# Designing a minibinder against UPF0235 protein HUU18_09860

The binder covers a surface of mixed character on its target, the UPF0235 protein HUU18_09860 from Phycisphaerae. Strands present lysine and arginine side chains beside a valine, while the surrounding loops offer prolines, a methionine and further polar groups.

Target sequence: MGDKSGESRGDTRPGGCRIALRVVPGSRRDSIVGWLGERLKVKIAAPPQDGRANQGVIRLLARALGVSEKSVTIINGEHMPEKVVEIAGVDPAWARQRLEGEMSRG

Starting binder, 86 residues: SIETQIEVIEAAIELAKSGKYGPKERATFAYLFRLAGNNKKLLYYITTVNDWLASVAEDGEEPTEKQIKGHVDWLEEKLAEAKALQ

In silico complex, binder last:
Amino acid sequence: MGDKSGESRGDTRPGGCRIALRVVPGSRRDSIVGWLGERLKVKIAAPPQDGRANQGVIRLLARALGVSEKSVTIINGEHMPEKVVEIAGVDPAWARQRLEGEMSRG
Amino acid sequence: SIETQIEVIEAAIELAKSGKYGPKERATFAYLFRLAGNNKKLLYYITTVNDWLASVAEDGEEPTEKQIKGHVDWLEEKLAEAKALQ
Repeated sequence: MGDKSGESRGDTRPGGCRIALRVVPGSRRDSIVGWLGERLKVKIAAPPQDGRANQGVIRLLARALGVSEKSVTIINGEHMPEKVVEIAGVDPAWARQRLEGEMSRG
Repeated sequence: SIETQIEVIEAAIELAKSGKYGPKERATFAYLFRLAGNNKKLLYYITTVNDWLASVAEDGEEPTEKQIKGHVDWLEEKLAEAKALQ
């Protein structure tokens, strides 16, 4: 059951990690709230105007995972609160564990 | 119809301005979702305001003036777009 992946930053395989989100724009601060079913609920400080909340999502995930913003792409739901992002160059299990560590801060 | 789109957007603006999420507002959101039907743009506008107000209320907070302004300004842009199609 132990982790046997490359622990340094995860897998660099093509396609990367895909994460389904539920995005709440216009919040006080950017935050990763928790799982809402299979979607990671995130709050974004940026207003809902086209592209601004999406940039906030990209910045939040890149910061949380320690990757470049260029590695994070919204591949579905650009104009919907339910989005799917793809993060290049990371192992899915590693990314999930890292994002869960950002939820509680404790 | 375009009249329906304008009605929904105007109602969403008033909900955003109110900053409230009590039983009255929740009933209004339910009505707006019914009125929007399968219109993806309208569903997006309604869902965005509903989710925002619900989240603030769940946190036991009140929306800030900046949050309200951001949502209202965005919806006013969409209202102007809809009116231009009349």

Helix 3 of the binder runs from target H79, M80 and P81 to the basic strand residues R22, K41 and K43. The next binder loop meets target R28, and helix 4 lies against target G26 and the loop from P47 to D50.

All structures here are computed, so every effect on binding is a prediction, not a measurement. Each mutant is compared with the parent, the best design so far. Edited positions always belong to the binder.

## 1. Y to F at position 44

With Y to F at position 44, predicted affinity falls. In helix 3 of the parent, Y44 rests against target H79, M80 and P81. Phenylalanine keeps the ring and drops only the hydroxyl, yet the mutant cannot be placed reliably on the target. This suggests that the site values the polar tip as well as the ring.

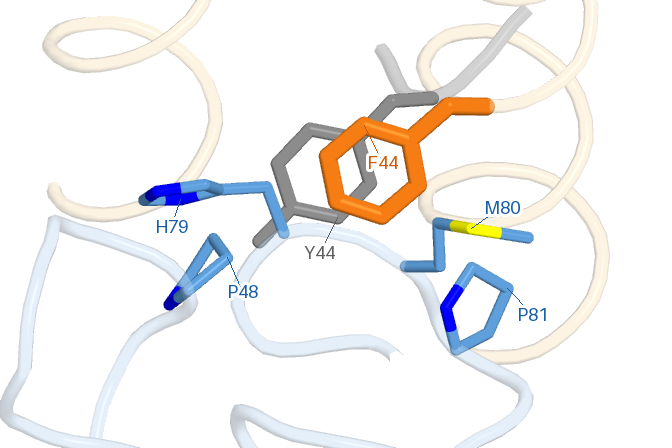
Y to F at position 44 near target P48, H79, M80 and P81, with the old side chain gray, the new one orange and target residues blue. Each close-up shows one of several predicted models, with close polar atoms joined by dashes; the description keeps to bonds found in a majority of the models.

## 2. A to E at position 30 and S to D at position 55

Combining A to E at position 30 with S to D at position 55 leaves computed binding about level. Position 30, in helix 2, makes no lasting target contact as either residue. In helix 3, S55 hydrogen-bonds to target K43, whereas D55 forms salt bridges with K41 and K43 and lies against V24 and K43. The charges match, but the pair brings no net gain and is not kept.

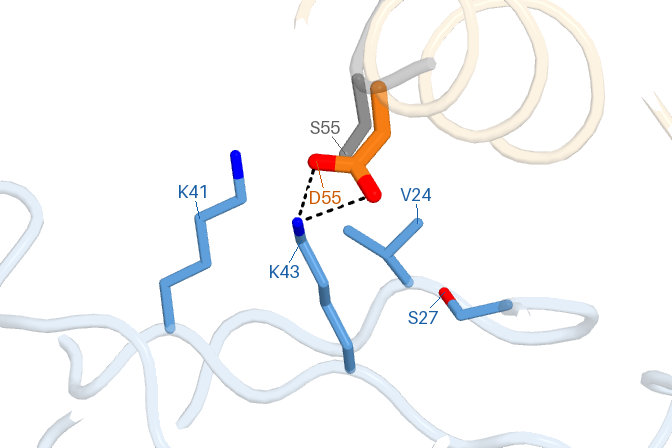
S to D at position 55, with target V24, S27, K41 and K43.

## 3. S to D at position 55

Made alone, S to D at position 55 leaves predicted affinity essentially unchanged. The serine's hydrogen bond to target K43 gives way to a salt bridge with K41 and packing against K43. One polar interaction may simply be replacing another of similar worth. The parent keeps its serine.

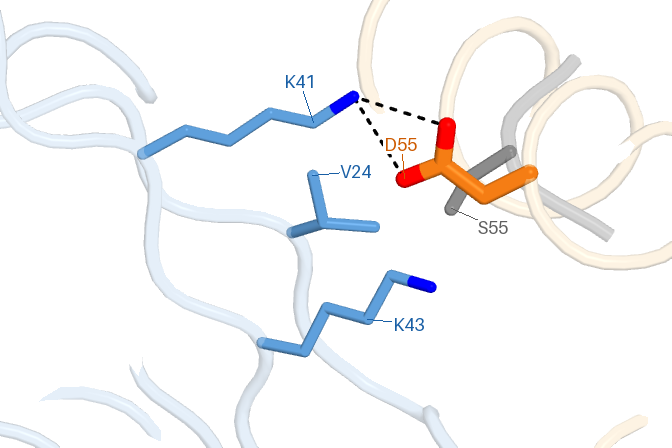
S to D at position 55, with target V24, K41 and K43.

## 4. D to A at position 59

The modelled interaction gets weaker with D to A at position 59. The parent's aspartate, in helix 3, forms a salt bridge with target K43. Alanine has no charge to offer, and the mutant's position on the target becomes uncertain, so this ion pair probably helps anchor the helix.

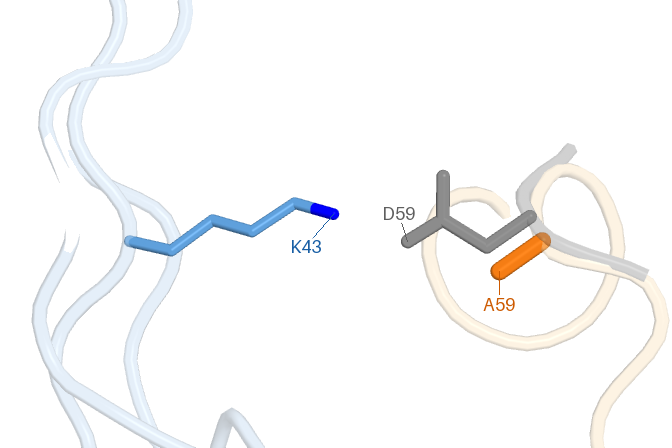
D to A at position 59, with target K43.

## 5. Y to L at position 44 and T to Y at position 47

When Y to L at position 44 joins T to Y at position 47, computed binding goes down. Both parent residues lie in helix 3 against target P81, with Y44 also covering H79 and M80. No dependable complex emerges for the mutant. Leucine lacks the ring and hydroxyl, and the new tyrosine may crowd the proline, but their effects cannot be separated.

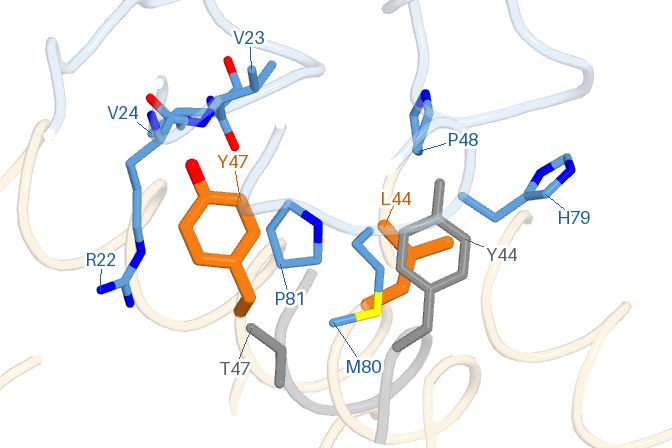
Y to L at position 44 and T to Y at position 47, with target R22, V24, H79, M80 and P81.

## 6. S to A at position 55 and E to Q at position 58

Predicted affinity falls after S to A at position 55 and E to Q at position 58. In the parent, S55 hydrogen-bonds to target K43 and E58 forms a salt bridge with target K41. The edits strip a hydroxyl and a negative charge from helix 3, and the binding arrangement becomes doubtful. The lysines appear to need polar partners, though either edit could be responsible.

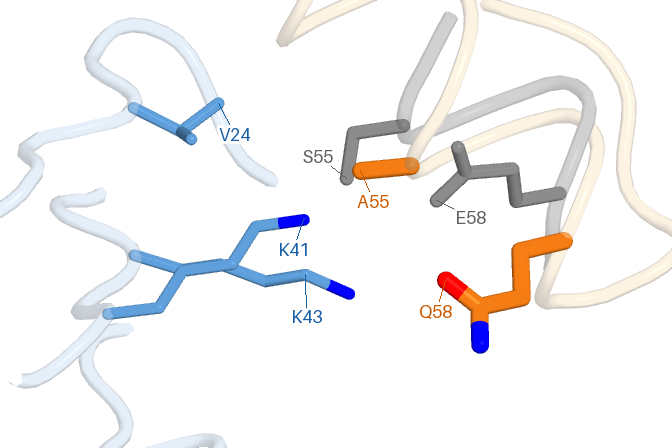
S to A at position 55 and E to Q at position 58, with target V24, K41 and K43.

## 7. Y to R at position 44 and T to S at position 64

Y to R at position 44, together with T to S at position 64, makes the modelled interaction weaker. The parent's loop residue T64 only grazes target R28, while Y44 covers target H79, M80 and P81. The mutant has no trustworthy placement. A flexible, charged arginine plausibly fits that patch less well than tyrosine, but the serine may also contribute.

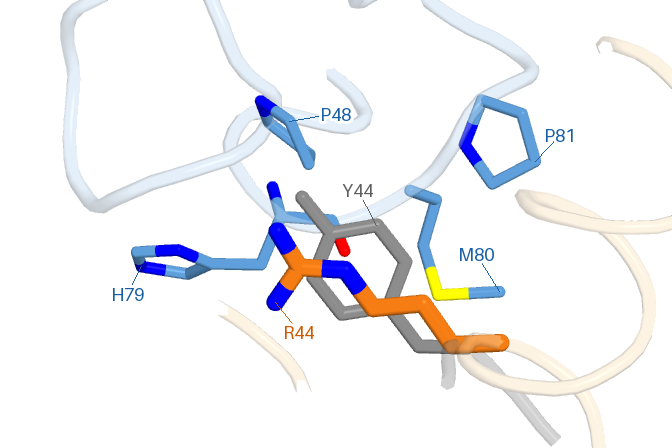
Y to R at position 44, with target P48, H79, M80 and P81.

## 8. Q to M at position 67 and G to D at position 70

With Q to M at position 67 and G to D at position 70, computed binding goes up. Both lie in helix 4. Q67 sits against target G26 and hydrogen-bonds to its backbone; M67 instead packs along target S27 and R28. G70 merely brushes target P47 and P48, whereas D70 rests on P47.

Methionine can lie along the nonpolar stem of an arginine, and aspartate supplies a side chain where glycine has none. Better packing may therefore outweigh the lost hydrogen bond, although neither edit can be credited alone. Both are carried forward.

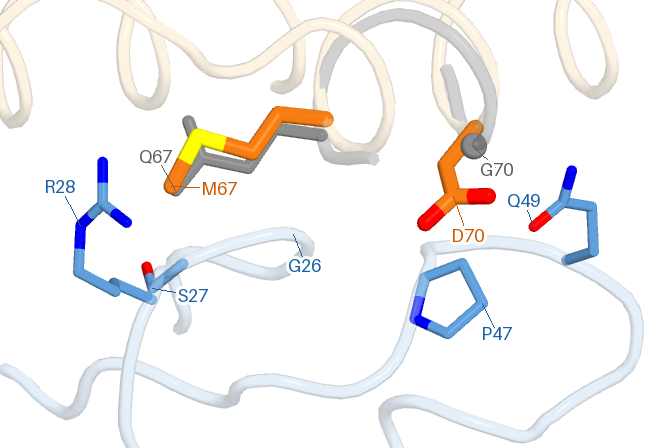
Q to M at position 67 and G to D at position 70, with target G26, S27, R28, P47 and Q49.

## 9. W to F at position 52

Predicted affinity rises sharply with W to F at position 52. In helix 3, tryptophan only skims target V24, P25 and G26, and phenylalanine just as lightly meets V24 and G26. These contacts do not explain so large a gain. Perhaps the smaller ring lets the binder settle more comfortably against the target. This mutant becomes the parent.

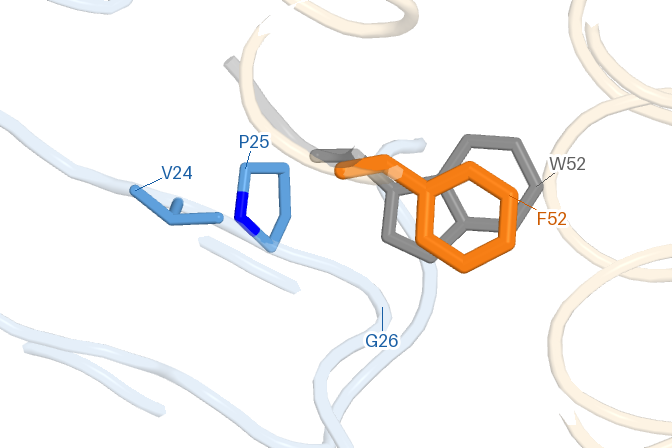
W to F at position 52, with target V24, P25 and G26.

## 10. S to D at position 55

In the parent that now carries F52, M67 and D70, S to D at position 55 makes the modelled interaction stronger. As before, a hydrogen bond to target K43 is exchanged for a salt bridge with K41 and packing on K43.

Elsewhere, binder Y44 loses a hydrogen bond to target D50, binder H71 leaves target P48, and binder E77 approaches the like charge of D50. None of these looks helpful, but they hint that the binder shifts. The same edit was neutral in mutant 3, so its value seems to depend on the surrounding residues. D55 is kept.

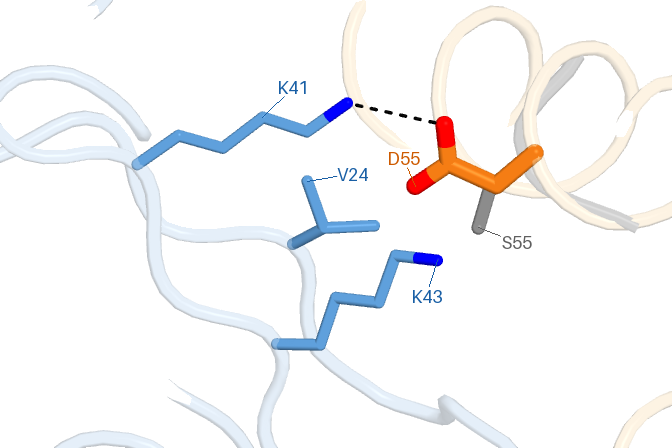
S to D at position 55, with target V24, K41 and K43.

## 11. D to G at position 55 and D to Q at position 70

Computed binding goes down steeply with D to G at position 55 and D to Q at position 70. G55 loses the salt bridge to target K41 and hardly reaches K43, while Q70 rests on target P47 as D70 did. Binder Y44 regains its hydrogen bond to target D50, binder H71 returns to target P48, and binder E77 moves away from D50, but these do not compensate. The missing salt bridge and glycine's tendency to loosen helices are plausible causes, though Q70 may share the blame.

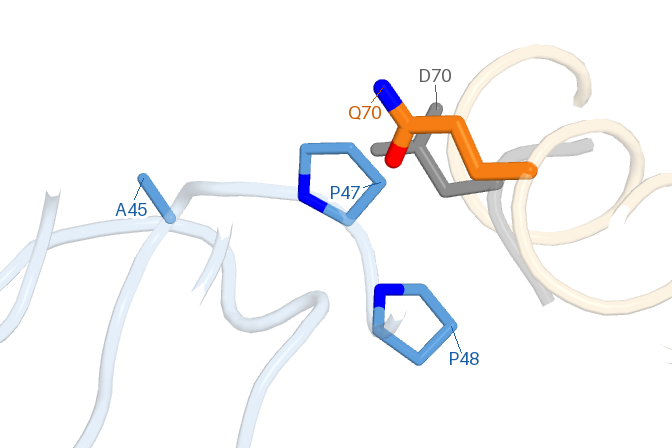
D to Q at position 70, with target A45, P47 and P48.

## 12. T to W at position 64

For T to W at position 64, predicted affinity falls a long way. The loop threonine scarcely meets target R28, whereas tryptophan packs against it. Aromatic rings often pair well with arginine, so the contact itself does not account for the loss. The bulk may disturb the binder loop that holds R28.

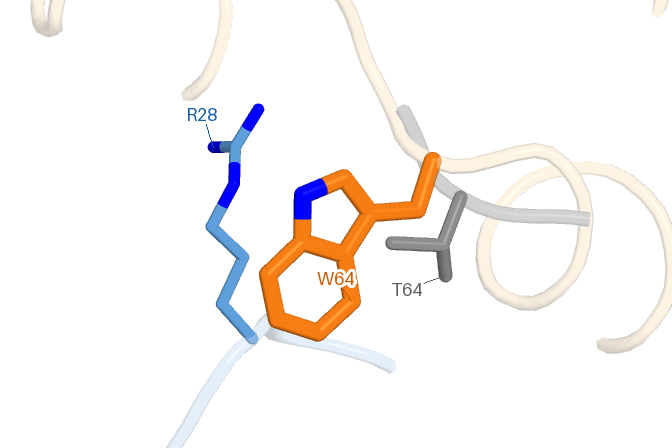
T to W at position 64, with target R28.

## 13. F to W at position 52

F to W at position 52 makes the modelled interaction much weaker. The restored tryptophan adds a faint touch on target P25 to the light contacts with V24 and G26. This mirrors mutant 9: with either S55 or D55 present, phenylalanine is strongly preferred, for reasons the contacts leave unclear.

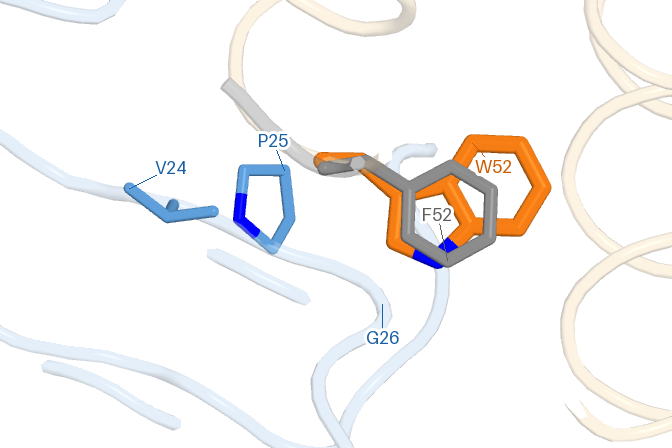
F to W at position 52, with target V24, P25 and G26.

## 14. D to K at position 51

With D to K at position 51, computed binding goes down markedly. D51, in helix 3, forms a salt bridge with target R22 and lies against target V24. Lysine reverses the charge, probably turning attraction into repulsion, and no convincing bound arrangement remains.

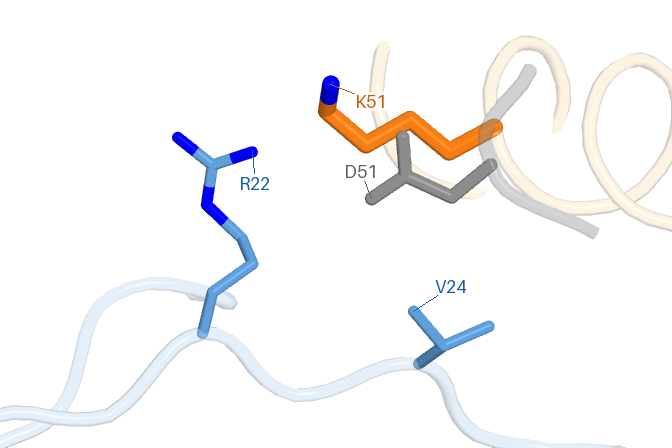
D to K at position 51, with target R22 and V24.

## 15. E to A at position 62

Predicted affinity holds roughly steady with E to A at position 62. The parent's loop residue makes a backbone hydrogen bond with target R28, while the alanine only grazes that residue. The glutamate forms no salt bridge here, which may be why its charge is dispensable. The parent retains E62.

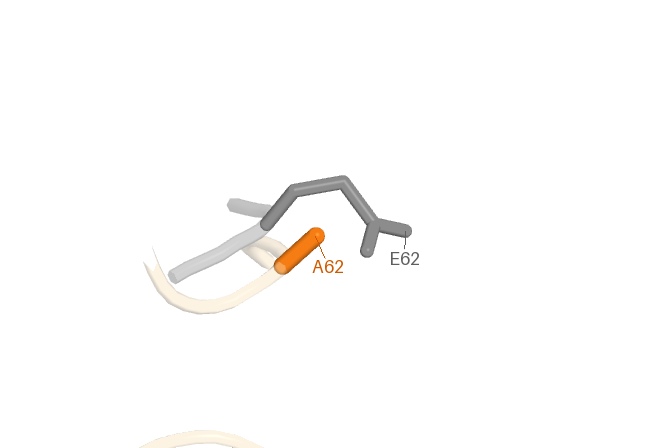
E to A at position 62, with no target residue close enough to be drawn.

## 16. E to D at position 61

The modelled interaction gets weaker on changing E to D at position 61. In the binder loop, E61 holds target R28 through a salt bridge and a backbone hydrogen bond. D61 keeps only the salt bridge, and new packing of binder T48 on target P48 does not make up the difference. The shorter side chain may force the loop to move to reach the arginine.

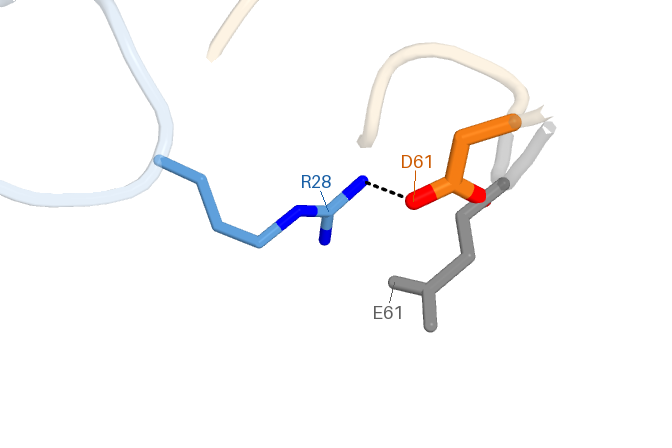
E to D at position 61, with target R28.

## 17. D to F at position 55

D to F at position 55 sends computed binding far down. The parent's aspartate pairs with target K41 and packs on K43, but the mutant cannot be docked with any certainty. A bulky, uncharged ring probably suits these lysines poorly, in keeping with the better showing of serine and aspartate.

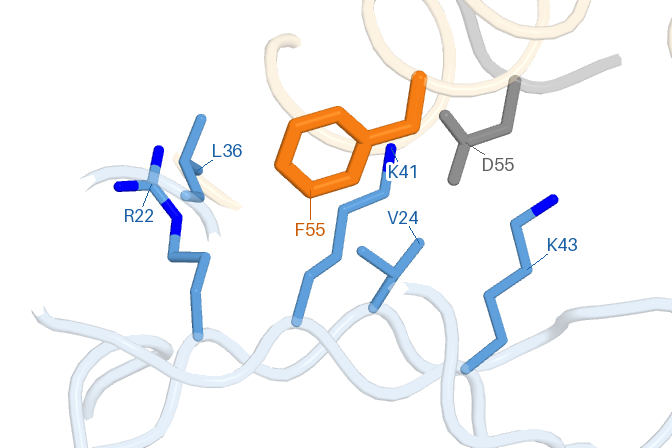
D to F at position 55, with target R22, V24, L36, K41 and K43.

## What this target wants from a binder

The best design overall is mutant 10, which carries W to F at position 52, S to D at position 55, Q to M at position 67 and G to D at position 70. Its predicted affinity is far above that of the starting binder, and its interface is modelled with confidence.

Final binder: SIETQIEVIEAAIELAKSGKYGPKERATFAYLFRLAGNNKKLLYYITTVNDFLADVAEDGEEPTEKMIKDHVDWLEEKLAEAKALQ

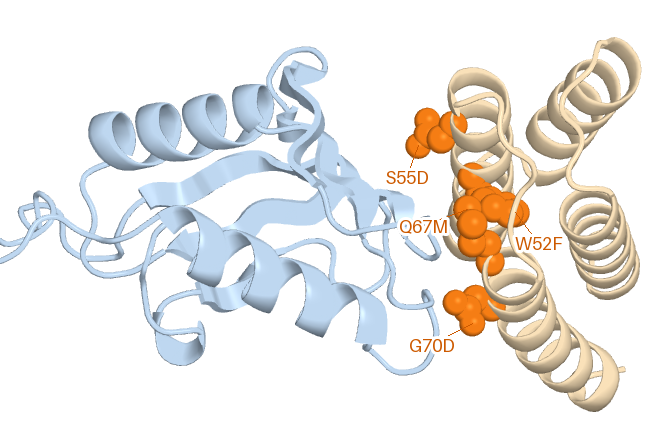
The whole final complex, with the target pale blue, the binder pale orange and side chains that differ from the start as orange spheres.

The predictions favor an acidic face on helix 3, with binder D51 opposite target R22, D55 opposite K41 and D59 opposite K43. In the following loop, they favor the reach of glutamate at position 61 for holding target R28, while position 62 tolerates alanine.

Around these charges, they favor tyrosine at position 44 against target H79, M80 and P81, and phenylalanine over tryptophan at position 52. Binder M67 and D70, supported only as a pair, cover target S27, R28 and P47. Binder T47, T48, H71 and W74 add packing on target P81, P25, G26 and the P48–Q49 stretch, respectively, though none is tested alone.

The predictions argue against reversing the charge at position 51, removing it at 59, losing the hydroxyl at 44, or placing a bulky ring at 55 or 64. They favor matched charges and side chains of fitting size over simply adding contact.